# Editing a nanobody against a CENP-V/GFA domain protein

We began with a nanobody that sat against its target, a CENP-V/GFA domain-containing protein from leotiomyceta, using all three CDR loops and part of its framework.

The target sequence: MVDLTRRGICMCQGVVYEVEGKPEKTMACYCKHCKLNAGGAFQIVASFNKEQVKVVSGENLIGTWTLKDTTTGNDKHKRFCTRCGCTLWTVPMMFGGDKFMVRTSLLENGLEDYKPEGEIFTAGRPAYIEAIRGI

The starting nanobody: QVQLVESGGGMVQPGGSLRLSCAASGFTVIDYMMSWVRRAPGKGPEWVSVIYDNTDFTSYADSVEGRFTISRDNAKNTLYLQMNSLKPEDTALYYCARHDDGLYEHYRIYWGQGTQVTVSS

Predicted structure:
């Protein structure tokens, strides 16, 4: 049994949002952007359709930074709390803006309830970090 | 040395099918996120499909979803794109790509030389 709705917050708790239902995929990602956003070796991200994600409060605190003008034409929007700097999710435009890459660590019990189903960009895993157990 | 060689392109009538292949050497395909990207005449690159490293997860551009299937054969170290129900707007030079550090061009991407697909009456 899994709740249909899960609460997420930023570090300062000024932004509160909810995700509904199950994500399409949950992955541990070792790409450069994920490492920069995390300040660590990887992020665990869950892909939700935008309709599954609702801001409950703190909309005025949400900023957007856009990585623009890639030679492939694929912008990526980073949504973050302007008060505490916490990254909420990213919106890769290669999916038409319809998928939010949500950080599971911000979701209530998110690291336990949204376990990664796999690892991606593993060429970027630092040599001192072993693969995630059991996946 | 990393090398990607695409094949299987050609001319086909609307509604037809083609299967593109991308033979990889110098690395193991399953260890990397791989994609198909196309360039229509006079346009920049447009991603078509990706298959995630170390998994069977795939994603498709809206314009091709339901018509194209990305896959790999690990024994042959080869990436495939099965293209069904082809339309004139699918006419393009199709490349396979290996993504080392992200899907965005600011990070290393290795490209093949491409294979031409032409869909016309």
């Amino acid at each position: 049994m899994v709740d249909l709705t899960r609460r997420g917050i930023c570090m300062c708790q000024g932004v509160v949002y909810e995700v509904e239902g199950k994500p399409e995929k949950t992955m541990a990602c070792y790409c450069k952007h994920c490492k920069l956003n995390a300040g660590g070796a990887f992020q665990i991200v869950a892909s939700f359709n935008k309709e599954q994600v609702k801001v409950v409060s703190g909309e005025n605190l949400i900023g957007t930074w856009t990585l623009k003008d890639t030679t492939t034409g694929n912008d990526k929007h980073k949504r973050f709390c302007t008060r505490c700097g916490c990254t909420l999710w990213t919106v890769p435009m290669m999916f038409g803006g319809d998928k939010f890459m949500v950080r599971t660590s911000l979701l209530e019990n998110g690291l336990e309830d949204y376990k990664p189903e796999g690892e991606i960009f593993t060429a970027g895993r630092p040599a001192y970090i072993e693969a995630i157990r059991g996946i | 040395q990393v090398q990607l060689v695409e094949s299987g392109g050609g001319m086909v009538q609307p509604g037809g099918s083609l299967r593109l292949s991308c033979a990889a050497s110098g690395f193991t395909v399953i260890d990397y996120m791989m994609s198909w990207v196309r360039r229509a005449p006079g346009k920049g690159p447009e991603w078509v499909s990706v298959i995630y490293d170390n998994t069977d997860f795939t994603s498709y551009a809206d314009s091709v979803e339901g018509r194209f299937t990305i896959s790999r054969d690990n024994a042959k170290n080869t990436l495939y794109l099965q293209m069904n129900s082809l339309k004139p707007e699918d006419t393009a030079l199709y490349y396979c790509a290996r993504h080392d550090d992200g899907l965005y061009e600011h990070y290393r991407i290795y490209w093949g030389q491409g294979t031409q697909v032409t869909v016309s009456s």

CDR2 lay against target K25, M27 and the stretch from I120 to T122, while CDR3 reached target K32 and H33. Framework residues P45 and W47 rested on target T72 and M94, respectively. Numbering is sequential along each chain and follows no antibody scheme. Every structure and every verdict on binding here came from computational prediction, not from measurement.

## 1. D53L/E105G

Our first mutant combined D53L and E105G. In CDR2, D53 had touched target I120 and hydrogen-bonded to the backbone of F121 and T122; in CDR3, E105 had grazed target T70. The pair was a large predicted loss. No reliable pose emerged, perhaps because a leucine side chain cannot form hydrogen bonds. The start remained our working design.

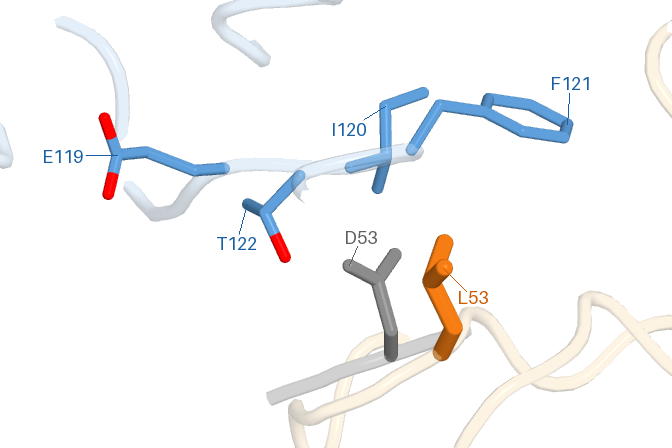
D53L near target E119, I120, F121 and T122, with the old side chain gray, the new one orange and target residues blue. In every panel, a dashed line is a polar contact in that particular model; the description keeps to bonds found in a majority of the models.

## 2. H99P

H99P replaced a CDR3 histidine that had only brushed target F121. The edit was predicted to be harmless, but no improvement, and was not kept. Proline met target M94 in a shifted pose, where contacts gained may have offset those lost.

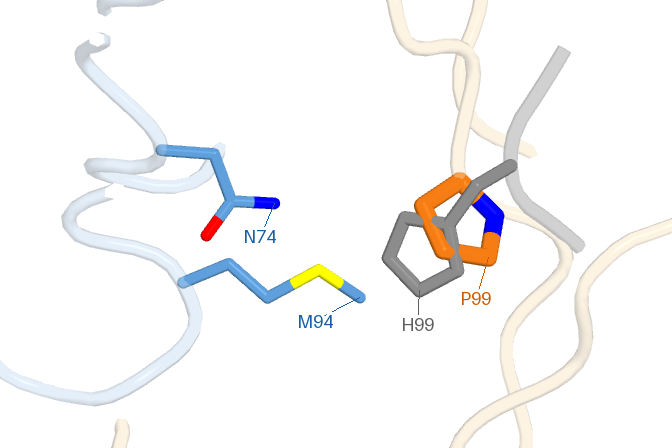
H99P near target N74 and M94, with the old binder laid onto the new pose.

## 3. Y52V/G102A

Next came Y52V/G102A. Y52 had leaned on target I120, and G102 had skimmed target C31 and F121. This mutant was a poorer predicted binder. It could not be placed with confidence, so contacts could not tell us which edit was responsible.

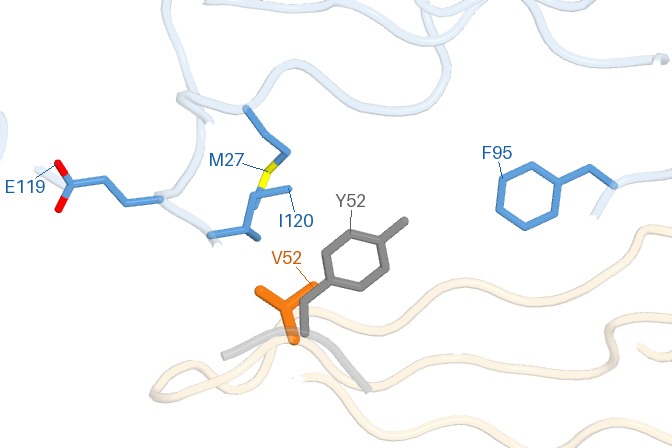
Y52V near target M27, F95, E119 and I120.

## 4. M33D/D53L/N54H

M33D/D53L/N54H changed the methionine against target F121, the aspartate holding the nearby target backbone, and the asparagine bonded to target T122. Together they were predicted to be very harmful. There was no trustworthy pose; a charge beside an aromatic ring and the removal of hydrogen bonds were both plausible causes.

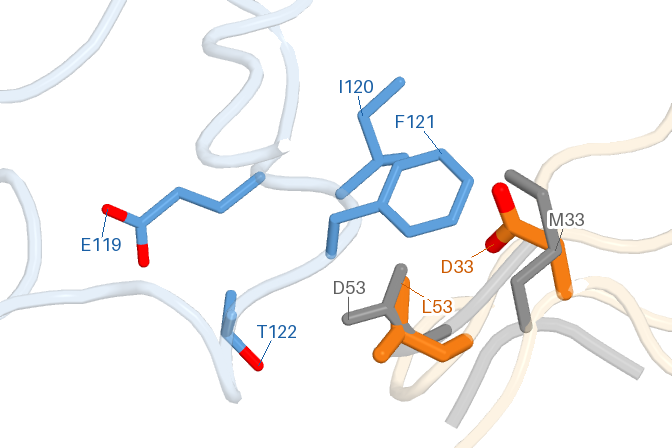
D53L and M33D near target E119, I120, F121 and T122.

## 5. Y104R/Y107F

Y104R/Y107F replaced two CDR3 tyrosines. Y104 had lain against target H33, L67, T70 and K76, while Y107 had touched target K32 and hydrogen-bonded to H33. Predicted binding hardly changed, and we stayed with the start. In a shifted pose, R104 found no lasting partner and F107 grazed target D69 and T71, suggesting that neither tyrosine was essential at this stage.

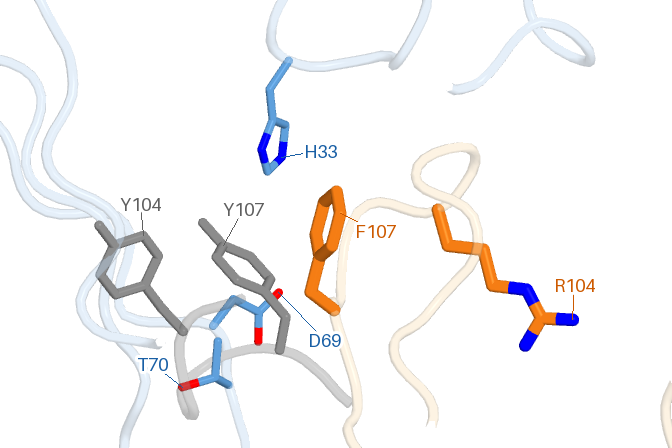
Y104R/Y107F near target H33, D69 and T70, with the old binder laid onto the new pose.

## 6. D53E/F57W

D53E/F57W enlarged two CDR2 residues: the aspartate bonded to the target backbone, and the phenylalanine against target K25, M27 and E117. The result was a predicted gain and became the working design.

E53 kept the backbone bonds, added packing against target F121 and T122, and made a further hydrogen bond to T122, while binder N54 lost its own. W57 kept the same neighbours. Longer reach or a broader ring may have helped, though this mutant could not separate them.

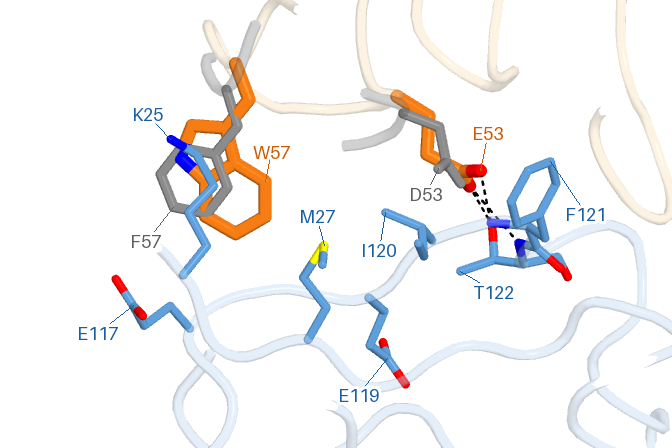
D53E/F57W near target K25, M27, E117 and E119 to T122.

## 7. Y52L

Y52L replaced a ring that now touched both target M27 and I120. This single edit was predicted to be harmful. Leucine kept only I120, the pose moved, and binder W57 lost target M27 and E117. The tyrosine may have helped seat CDR2 as a whole.

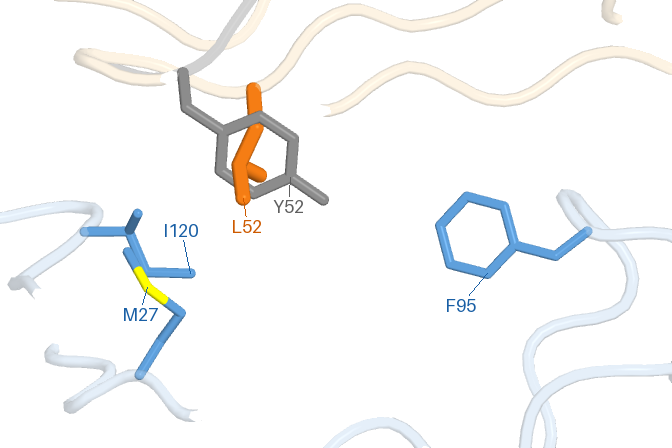
Y52L near target M27, F95 and I120.

## 8. G102A

G102A, now alone, added a methyl group to the glycine skirting target C31 and F121. It was neither a predicted gain nor a loss, so glycine stayed. The alanine backbone hydrogen-bonded to target H33, and the pose shifted, apparently trading contacts about evenly.

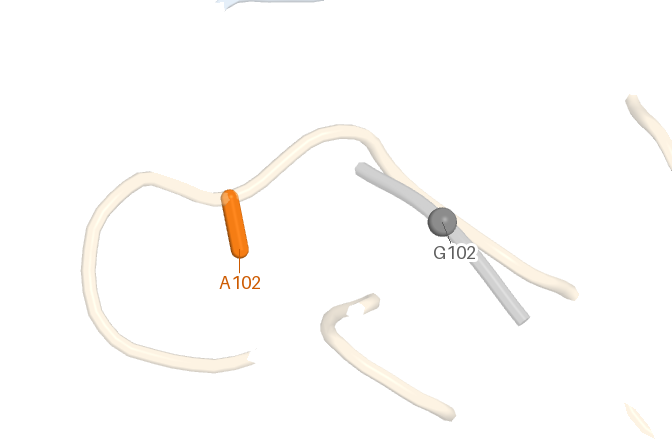
G102A, with the old binder laid onto the new pose.

## 9. L103F

L103F altered a CDR3 leucine nestled against target M94 and F121. It gave a better predicted binder, which we carried forward. Phenylalanine kept both partners, and its flat ring probably fitted the methionine and aromatic surfaces more closely. Elsewhere, binder E105 gained a salt bridge to target K32.

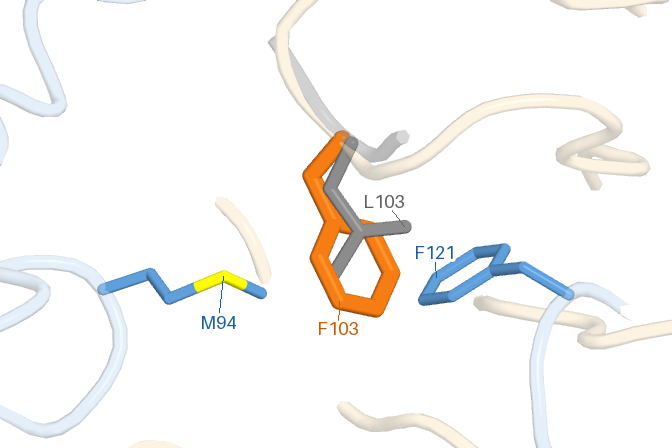
L103F near target M94 and F121.

## 10. D31T/M33V/Y107R

Then came D31T/M33V/Y107R. By now M33 lay against target I120 and F121, whereas binder D31 and Y107 had no persistent target partners. The combination was predicted to be helpful and became the working design. T31 brushed target T122, V33 retained only target F121, and R107 made no regular contact. These contacts did not explain the gain, and no single edit could take the credit.

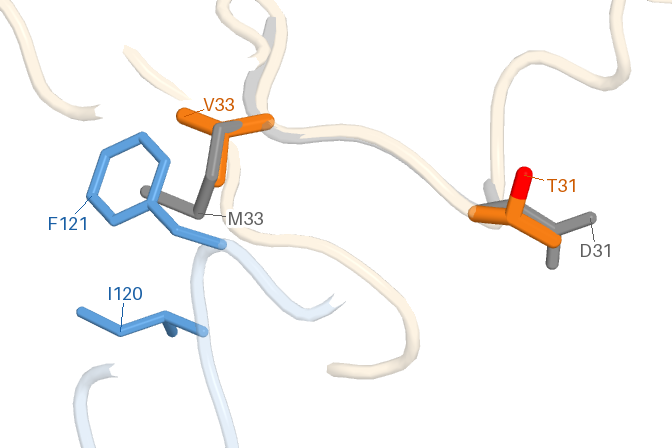
M33V and D31T near target I120 and F121.

## 11. E53Y

E53Y put a ring in place of the glutamate gripping target I120 to T122. A predicted loss followed. Tyrosine still touched I120 and hydrogen-bonded to T122, but the bonds to the target backbone were gone. A carboxylate, well suited to accepting hydrogen bonds from backbone amides, seemed to matter here.

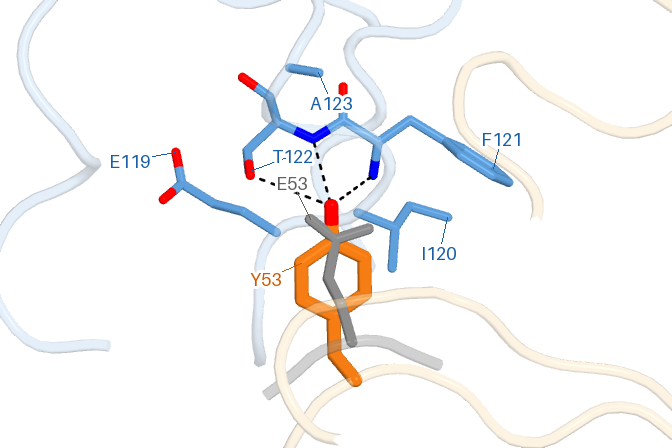
E53Y near target E119, I120, F121, T122 and A123.

## 12. Y52M/W57Q

Y52M/W57Q exchanged two rings for flexible chains. Y52 had touched target I120; W57 had covered target K25 and M27 and hydrogen-bonded to E24. The mutant was a poorer predicted binder. Methionine still reached I120, but glutamine only skimmed K25 and M27 and lacked the E24 bond. Losing aromatic surface at either position could have been the cause.

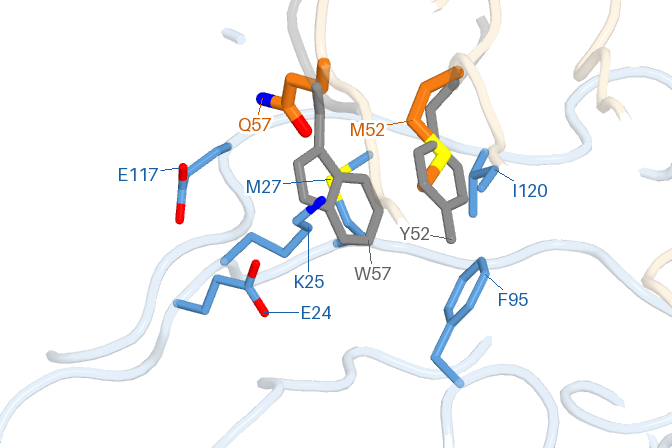
Y52M/W57Q near target E24, K25, M27, F95, E117 and I120.

## 13. D101A/G102D

D101A/G102D moved a negative charge one step along CDR3. D101 had touched target C31 and K32 and bonded to the K32 backbone, while G102 made only glancing contact. The move was predicted to be harmful. A101 bonded to target K32 backbone to backbone, and D102 hydrogen-bonded to target H33. These bonds apparently did not make up for losing D101's packing or glycine's flexibility.

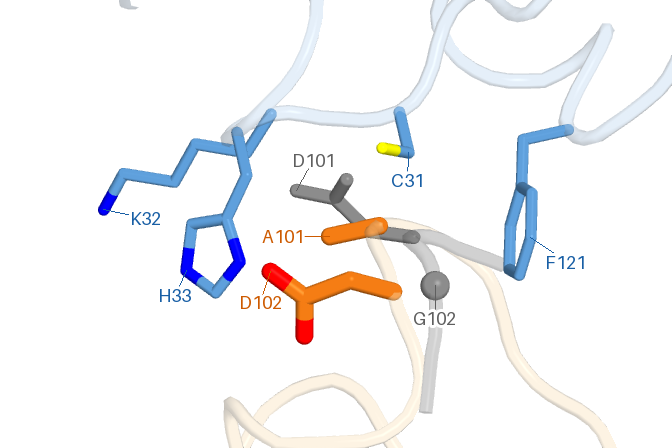
D101A/G102D near target C31, K32, H33 and F121.

## 14. F103W

F103W enlarged the ring lying against target M94 and F121. This brought a predicted loss. Tryptophan touched the same residues, so the contacts offered no explanation; perhaps phenylalanine already filled the available space.

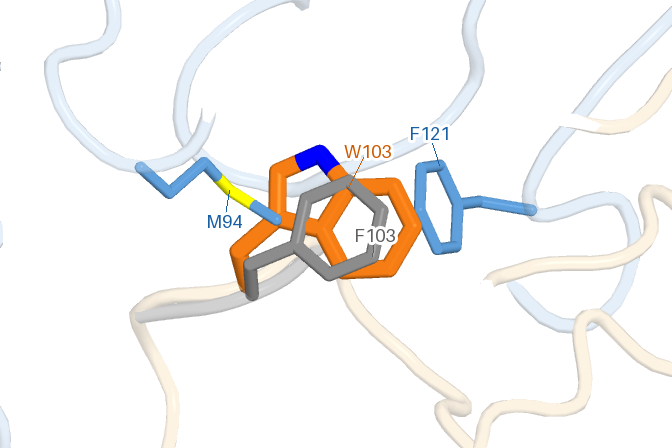
F103W near target M94 and F121.

## 15. G102Y/E105D/I109L

G102Y/E105D/I109L changed the glycine near target C31 and F121, the glutamate paired with target K32, and an isoleucine without a regular target partner. We got a far poorer predicted binder. None of the new residues held a contact, and binder E53 lost its packing against target F121 and T122. The shorter acid may have fallen short of K32, and tyrosine may have disturbed the loop.

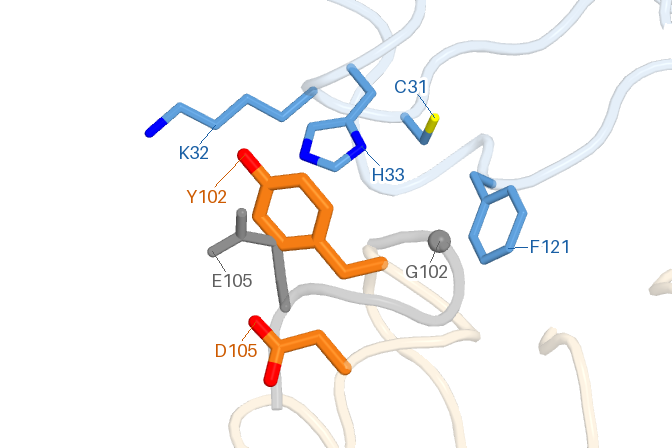
G102Y and E105D near target C31, K32, H33 and F121.

## 16. E53D/G102A

E53D/G102A shortened the acid lying along target I120 to T122 and enlarged the glycine near target C31 and F121. The pair was predicted to be harmful. D53 kept the hydrogen bonds but lost packing against F121 and T122, while A102 met target C31 and H33. Reduced reach was the likelier cause, since G102A had been harmless alone, although in an earlier design.

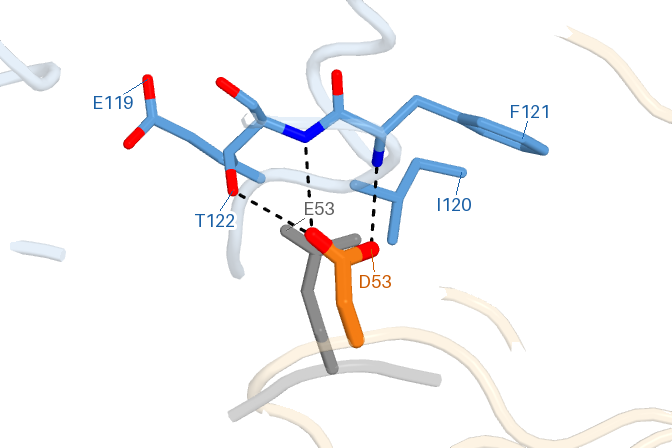
E53D near target E119, I120, F121 and T122.

## 17. E53D/G102Y

E53D/G102Y again shortened the acid bonded to the target backbone, this time with tyrosine replacing the lightly engaged glycine. The outcome was a predicted loss. D53 retained the glutamate's contacts, and Y102 settled against target C31 and F121, but binder F103 lost F121 and binder H106 lost target D69. The tyrosine may have displaced its neighbours, though the shorter acid could also have contributed.

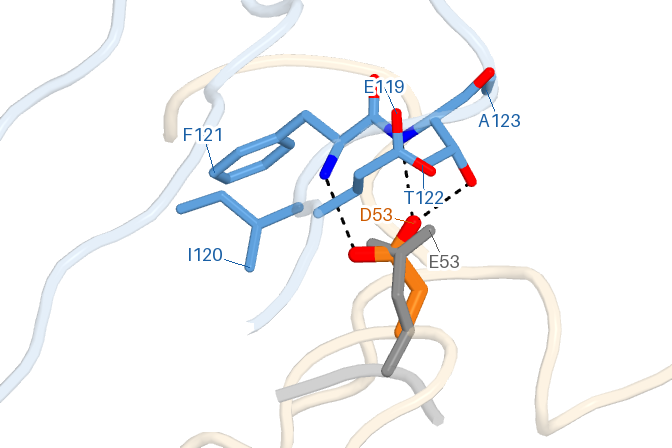
E53D near target E119, I120, F121, T122 and A123.

## 18. G102A/F103L

G102A/F103L changed the glycine beside target C31 and F121 and the ring against target M94 and F121. The predicted loss was large. A102 touched target C31 and H33, and L103 kept the ring's partners, so contacts alone did not explain its size. The direction agreed with mutant 9, and alanine may have added a cost in this setting.

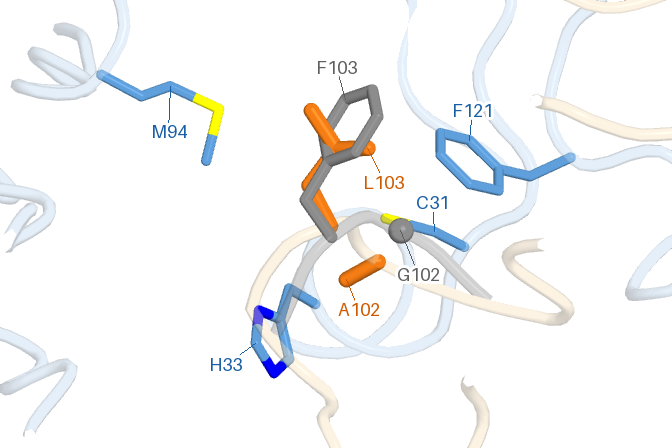
G102A/F103L near target C31, H33, M94 and F121.

## The design we ended with

The best design overall was mutant 10, carrying D31T/M33V/D53E/F57W/L103F/Y107R. It was a far better predicted binder than the start, with a confidently modelled interface.

Its sequence: QVQLVESGGGMVQPGGSLRLSCAASGFTVITYVMSWVRRAPGKGPEWVSVIYENTDWTSYADSVEGRFTISRDNAKNTLYLQMNSLKPEDTALYYCARHDDGFYEHRRIYWGQGTQVTVSS

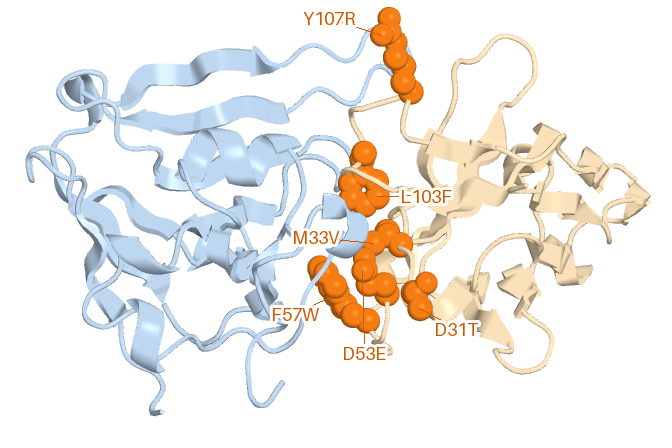
The whole final complex, with the target pale blue, the binder pale orange and side chains that differ from the start as orange spheres.

So what did this target want? In CDR2, the predictions favored glutamate at 53, able both to bond to the target backbone at F121 and T122 and to lie against those residues. They also favored aromatic neighbours: tyrosine at 52 on target I120, and tryptophan at 57 over target K25 and M27.

In CDR3, they favored phenylalanine at 103 against target M94 and F121, over both leucine and tryptophan. Less certainly, because the evidence came from combined edits, they favored keeping D101 and E105 beside target K32, glycine at 102, and a hydrophobic residue at binder position 33 against target F121.

The predictions argued against leucine or tyrosine at 53 and against non-aromatic replacements at 52 or 57. A bulky or charged residue at 102 also looked best avoided, since every mutant carrying one was a poorer predicted binder.